The target was a TlpA family protein disulfide reductase from Rhodobacterales, possibly a single domain of the full protein. The binding site lay around target Trp65, Cys66, Pro67 and Pro68, and extended to the loops holding Ile95 to Ala98, Phe131 to Pro135, and Gly152 and Pro153.

Target sequence: MCRRSVLVGLAMPYLATPAEARPPFRLRSDPQQLLSPPILDEKGTTRYLDDFAGRVILLNIWATWCPPCREEMPMLERLEKRLGGADFAVLPLCIDDAGIGRGRQFYDEIGLDALPLYWAEPLRVQLALAFIGLPTTLLIDRQSREIGRLQGPFAWDSDDAVEQIVGAF

Starting sequence of the 84-residue minibinder: MRIKYRRIDKPLHFYFEDLEGRRVILAVRGVSEEEVELIKKIGEFFKRLYDEAESLEEQRRVFEEFKELVKRLGLMFWIIYENQ

Computed backbone of the complex, before any changes:
Amino acid sequence: MCRRSVLVGLAMPYLATPAEARPPFRLRSDPQQLLSPPILDEKGTTRYLDDFAGRVILLNIWATWCPPCREEMPMLERLEKRLGGADFAVLPLCIDDAGIGRGRQFYDEIGLDALPLYWAEPLRVQLALAFIGLPTTLLIDRQSREIGRLQGPFAWDSDDAVEQIVGAF
Amino acid sequence: MRIKYRRIDKPLHFYFEDLEGRRVILAVRGVSEEEVELIKKIGEFFKRLYDEAESLEEQRRVFEEFKELVKRLGLMFWIIYENQ
């Protein structure tokens, strides 16, 4: 018990605790120029990462067959609804070999209607951005430079994520 | 002219959990339909070795050997990180 329980809050027994609140990124002090793969939008227009300059971008690399990728997509949509606009956008980049239609099919299956969708060829993504893990998420500043990178899923609609992302505005 | 089998659309998934509870999936892509059962059997062998391993170092070595074999077979892969 805790009388220490004191309300313990305290105490930490000593206490199992502290480091639960953690931002998703270890931000870079030296922003890195990015190589961009060709990125396709749902209209079939080819874009590049610097086409999104002027906004902070959360670039999320995912696949429809990647279970933790799928699990975090609703959180990314909530983040987009909360912060999307002149300062920020989520850029979900699907890398299914079969193309962008698989990503759209997944969005429809789970009822996502506010999250953007883009596609890029998997090998070009791996080569341009130098990684092989999924999901991988990059924080990109208004000048299209990488300032953070996270491998693995995260609670993107959490206060920790929101605070760090807004801090990059 | 020889007819080659089409490649499967979804990667083959091989699930690993280490002695500390960290879970990853090796998602092997580029497998042809005729190769599927062979690659599955290979993956089952490596998973058995991995699960029988008595240390993280041995588990890491088994995982690396499987990745190297996948590459030698001319296949590509992604690593899916399921937990932190």

However plausible they appear, all structures and binding effects below were computed, not measured. Each mutant was compared with the parent sequence, the best design up to that point, and its substitutions were carried forward only where stated.

## Asp9→Val

Binder Asp9, in a loop, only grazed target Asp97, Ala98 and Arg102. Its replacement by Val had a severe predicted consequence: binding became much weaker. No reliable pose emerged, and the faint original contacts did not explain so large a loss.

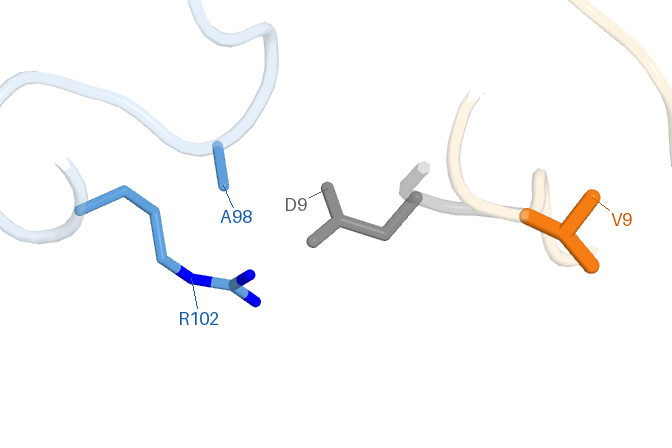
Asp9→Val overlaid on the parent pose near target Ala98 and Arg102, with the old side chain gray, the new one orange and target residues blue. The close-ups each come from a single predicted structure, whose polar contacts are dashed; the description keeps to bonds found in a majority of the models.

## Lys10→Asn

Lys10, in the same binder loop, packed against target Trp65. Lys10→Asn strengthened predicted binding and entered the parent sequence. Asn10 still lay against Trp65, while binder Ile80 lost contact with target Pro67. A shorter, neutral side chain may have suited the neighborhood of target Arg102, although the contacts did not establish this.

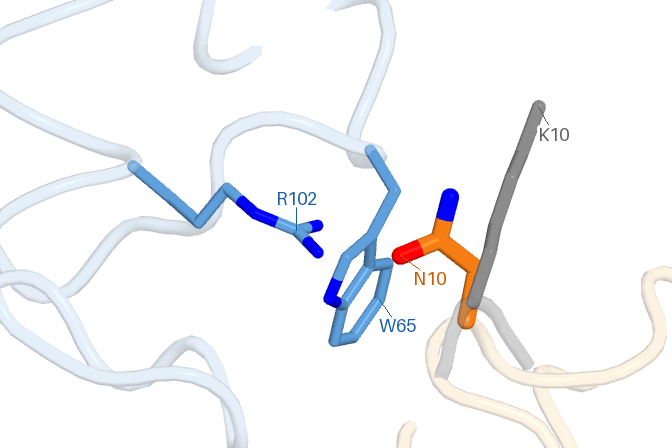
Lys10→Asn beside target Trp65 and Arg102.

## Tyr81→Lys

Tyr81, in the binder's third strand, rested on target Gly133 and Gln151 and formed a backbone hydrogen bond with target Leu134. Bearing Tyr81→Lys, the binder was predicted to bind far less strongly. It could not be placed with confidence. A flexible, charged chain was probably a poor substitute for a flat ring over this uncharged surface.

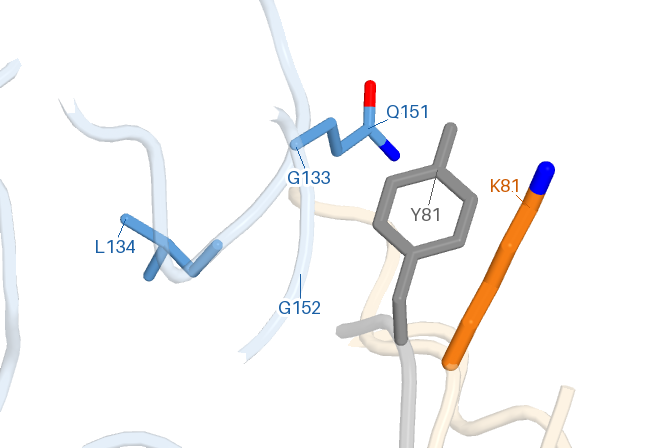
Tyr81→Lys near target Gly133, Leu134, Gln151 and Gly152.

## Ile8→Tyr, Arg29→Lys and Tyr81→Phe

Binder Ile8 had no stable target contact. Arg29, in the second strand, formed a salt bridge with target Asp97 and touched Pro122, while Tyr81 lay on target Gly133 and Gln151. On this prediction, the three substitutions together would make binding much stronger, and all joined the parent sequence.

Tyr8 packed against target Asp97, and Lys29 kept the salt bridge while trading Pro122 for Trp65. Phe81 retained the earlier contacts and added target Ile132. Binder Asp9 now packed on target Trp65 and Asp96, despite sharing the latter's charge. Binder Asn10 and His13 left Trp65, and Phe77 lost a backbone hydrogen bond to target Gln126. Closer packing at both ends of the site may have helped, but no single substitution could be credited.

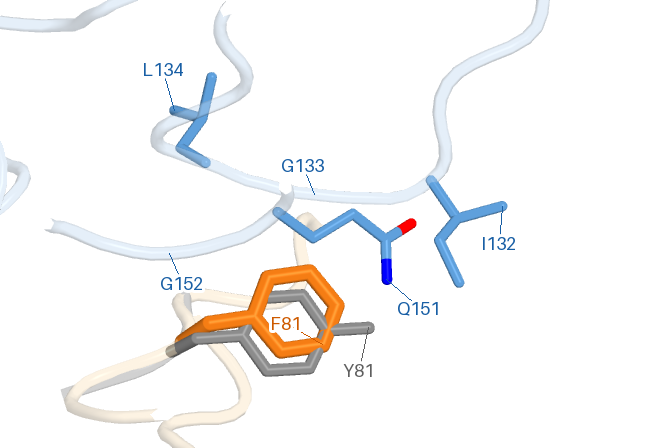
Tyr81→Phe among target Ile132, Gly133, Leu134, Gln151 and Gly152.

## Lys67→Phe

Lys67, in the binder's second helix, made no lasting contact with the target. With Lys67→Phe, computed binding worsened sharply. The new ring just brushed target Ile132, which gained contacts with binder Trp78 and Ile79 but lost that with Phe81. This rearrangement did not clearly account for the loss.

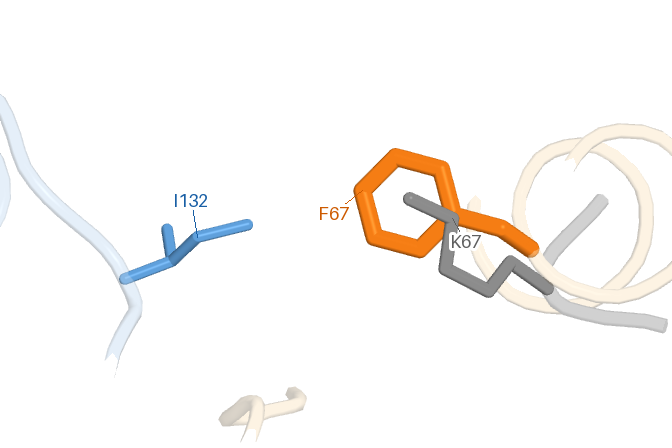
Lys67→Phe near target Ile132.

## Tyr8→Phe, Pro11→Ile and Ile79→Gln

Binder Tyr8 and Pro11 packed against target Asp97 and Trp65, respectively, and the backbone of Ile79 bonded to target Leu134. The three substitutions greatly weakened predicted binding. No dependable pose was found. Losing proline's rigidity or placing a polar residue in the pairing strand could have contributed, but the effects were inseparable.

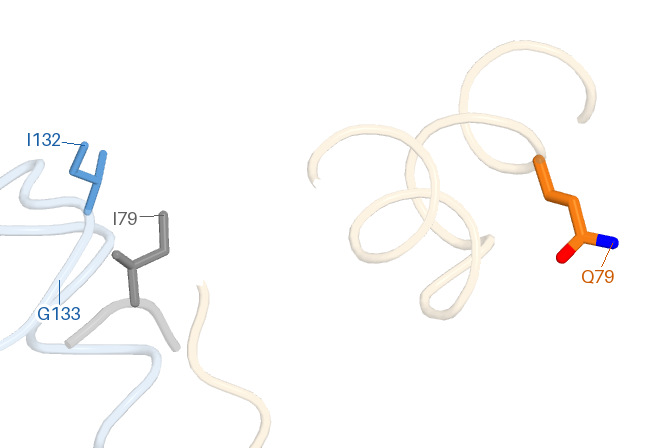
Ile79→Gln overlaid on the parent pose near target Ile132 and Gly133.

## Asp9→Tyr

In the parent sequence, Asp9 now formed a salt bridge with target Arg102 and hydrogen bonds to Trp65 and the backbone of Asp97 and Ala98. Carrying Asp9→Tyr, the binder was expected to bind less strongly. Tyr9 packed only on target Ala98, and binder Tyr8 lost Asp97. The bulky, neutral ring evidently could not reproduce the polar network of a short carboxylate.

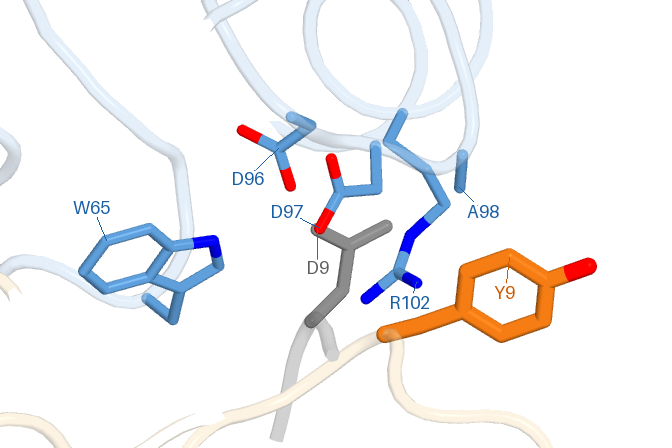
Asp9→Tyr near target Trp65, Asp96, Asp97, Ala98 and Arg102.

## Phe81→Trp

Binder Phe81 covered target Ile132, Gly133 and Gln151. On this prediction, Phe81→Trp would make binding about the same, so Phe was retained. Trp81 kept the backbone bond and extended the packing to target Leu134 and Gly152. The surface apparently accepted a larger ring without rewarding it.

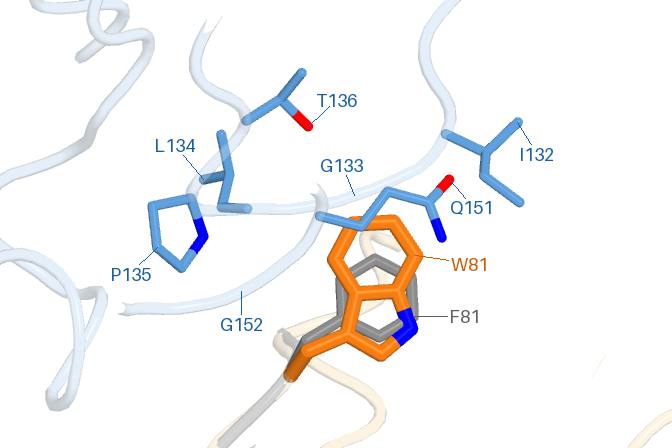
Phe81→Trp beside target Ile132 to Thr136, Gln151 and Gly152.

## Asp9→Val, Glu82→Trp and Gln84→Met

Binder Asp9 held its polar network, Glu82 lightly touched target Pro68 and Pro153, and Gln84 hydrogen-bonded to the Pro153 backbone. For the triple mutant, predicted binding deteriorated markedly. The pose shifted, and although Trp82 packed on target Pro67, Pro68 and Glu71 and hydrogen-bonded to Glu71, neither Val9 nor Met84 held a contact. Loss of their polar bonds may have outweighed the added packing.

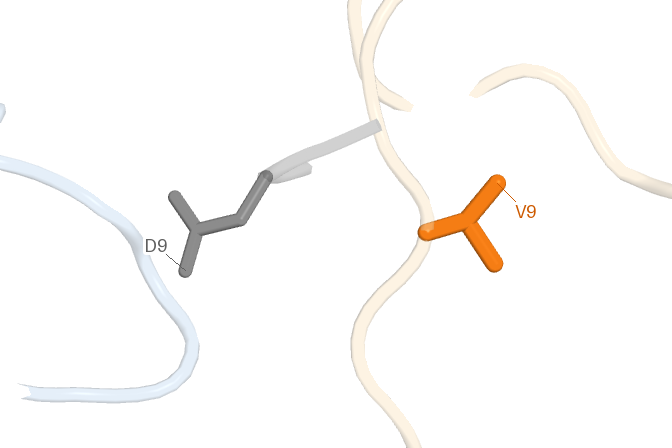
Asp9→Val with the parent overlaid on the new pose and no target residue close enough to draw.

## Tyr8→Phe, Phe81→Met and Gln84→Asn

Binder Tyr8 touched target Asp97, Phe81 covered Ile132, Gly133 and Gln151, and Gln84 bonded to Pro153. Together, the substitutions substantially weakened modelled binding. Phe8 lost its contact, and Met81 kept only target Gln151 and the Leu134 backbone bond. Asn84 preserved the Pro153 bond and touched Gly152. Reduced packing at binder positions 8 and 81 was a plausible cause, though neither was isolated.

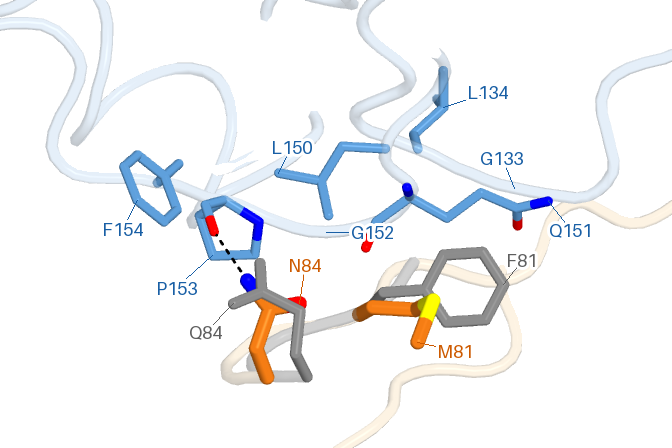
Phe81→Met and Gln84→Asn near target Gly133, Leu134 and Leu150 to Phe154.

## Ala27→Trp

Ala27, in the binder's second strand, packed against target Trp65. With Ala27→Trp, the binder was predicted to bind much less strongly. Trp27 still touched Trp65, but the pose moved and binder Asp9 lost its packing on target Trp65 and Asp96. There was probably too little room for a large side chain.

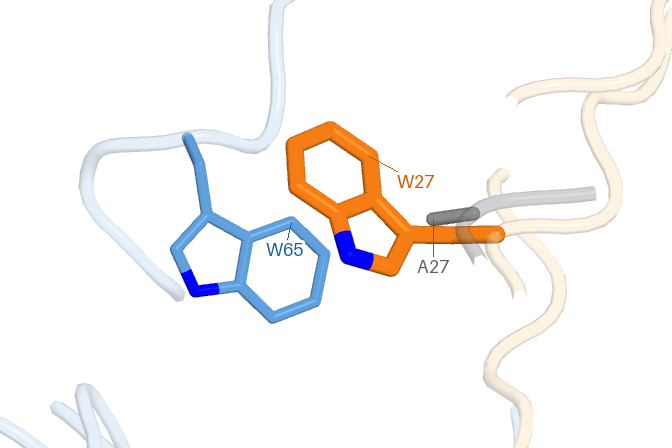
Ala27→Trp against target Trp65.

## Asp9→Glu

Binder Asp9 linked target Trp65, Asp97, Ala98 and Arg102. On this prediction, lengthening it to Glu would make binding weaker. Glu9 made no persistent contact, and binder Lys29 lost its packing on Trp65. Because the charge was unchanged, the network appeared to depend on aspartate's precise reach.

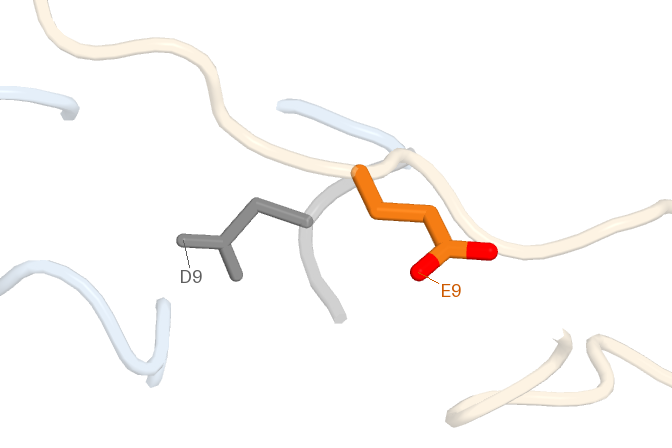
Asp9→Glu with the parent overlaid on the new pose and no target residue within drawing range.

## Ala27→Gln

The methyl group of binder Ala27 lay against target Trp65. With Gln in its place, computed binding fell steeply. Gln27 kept that contact, but binder Tyr8 lost target Asp97 and Asp9 lost its packing on Trp65. As with Trp27, extra bulk seemed to disturb the neighboring binder loop.

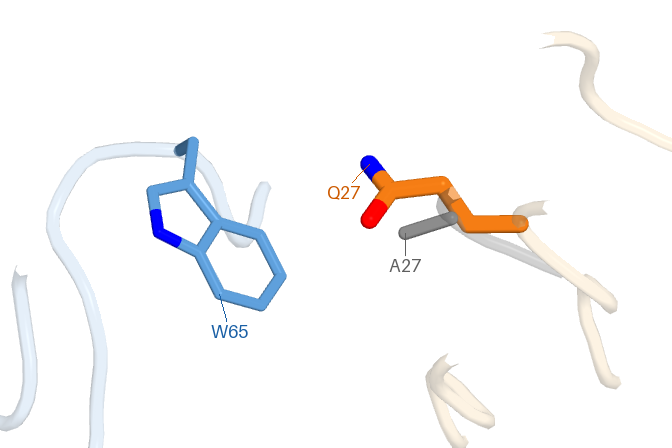
Ala27→Gln against target Trp65.

## Phe77→Pro

Phe77, in the binder's third strand, had no stable target contact in the parent sequence. Phe77→Pro strengthened predicted binding and was carried forward. Pro77 made no stable contact either, so the contacts offered no explanation. Proline may have restrained the backbone just before binder Trp78.

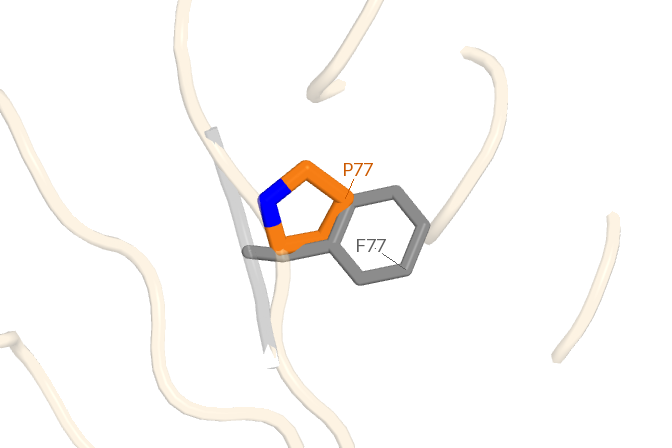
Phe77→Pro, with no target residue near enough to be drawn.

## Ile80→Phe

Binder Ile80, in the same strand, packed on target Trp65, Cys66 and Pro68. Bearing Ile80→Phe, the binder was expected to bind far less strongly. Phe80 added target Pro67 and Leu134, but binder Tyr8 lost Asp97, and Asp9 lost its Asp96 packing and its bond to the Asp97 backbone. The larger ring may have eased the binder away from that target loop.

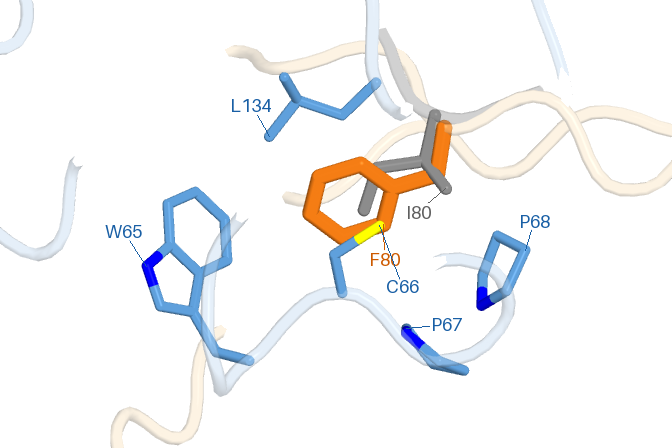
Ile80→Phe among target Trp65, Cys66, Pro67, Pro68 and Leu134.

## Tyr8→Met, Trp78→Phe and Glu82→Gln

Binder Tyr8 touched target Asp97 and Glu82 touched Pro68, while Trp78 packed among Trp65, Ile95, Pro122, Gln126, Phe131 and Leu134. On this prediction, the combination would make binding much weaker. Phe78 reached only Trp65 and Phe131, Met8 lost its contact, and Gln82 merely skimmed Pro68 and Pro153. Binder Asp9 also lost packing. An underfilled, largely hydrophobic pocket was a reasonable explanation, but Trp78→Phe was never tested alone.

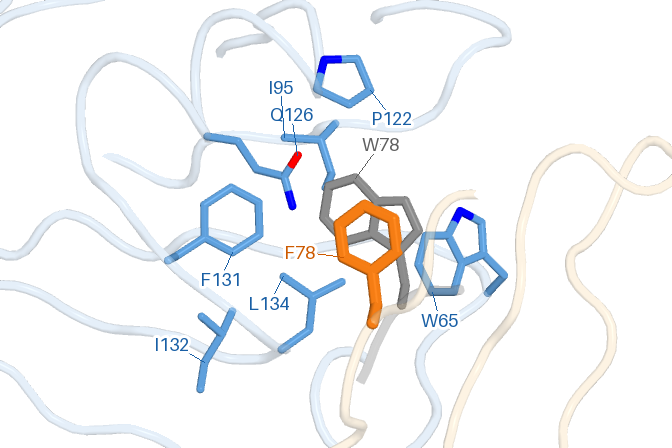
Trp78→Phe among target Trp65, Ile95, Pro122, Gln126, Phe131, Ile132 and Leu134.

## Best design and target preferences

The best design carried Ile8→Tyr, Lys10→Asn, Arg29→Lys, Phe77→Pro and Tyr81→Phe. It was predicted to bind far more strongly than the starting binder, with a confidently modelled interface.

Final sequence: MRIKYRRYDNPLHFYFEDLEGRRVILAVKGVSEEEVELIKKIGEFFKRLYDEAESLEEQRRVFEEFKELVKRLGLMPWIIFENQ

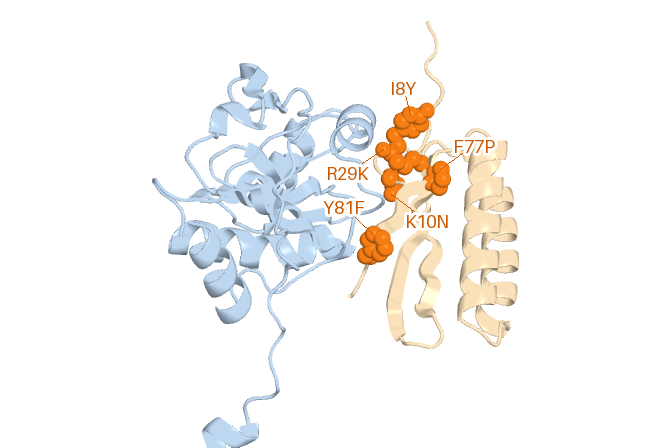
The final complex, with the target pale blue, the binder pale orange and side chains that differ from the start as orange spheres.

The predictions favored a binder strand whose backbone paired with target Leu134 through positions 79 and 81. That strand presented Trp78 to the hydrophobic pocket, a compact Ile80 to target Trp65, Cys66 and Pro68, and an aromatic ring, Phe or Trp, at position 81. Around target Trp65 and Asp97, they favored a small Ala27 and a short, acidic Asp9 within reach of target Arg102. Asn10 and Pro77 each helped without adding contacts. Tyr8, Pro11, the Lys29 salt bridge and the backbone bonds made by Gln84 completed the favored arrangement, although their individual contributions were not isolated.

The predictions disfavored Val, Tyr or even Glu at binder position 9, bulk at 27 or 80, Lys at 81 and Phe at 67. Added contacts were not enough to improve predicted binding, particularly when they came at the expense of the binder's hold on target Trp65 and the Asp96–Asp97 loop.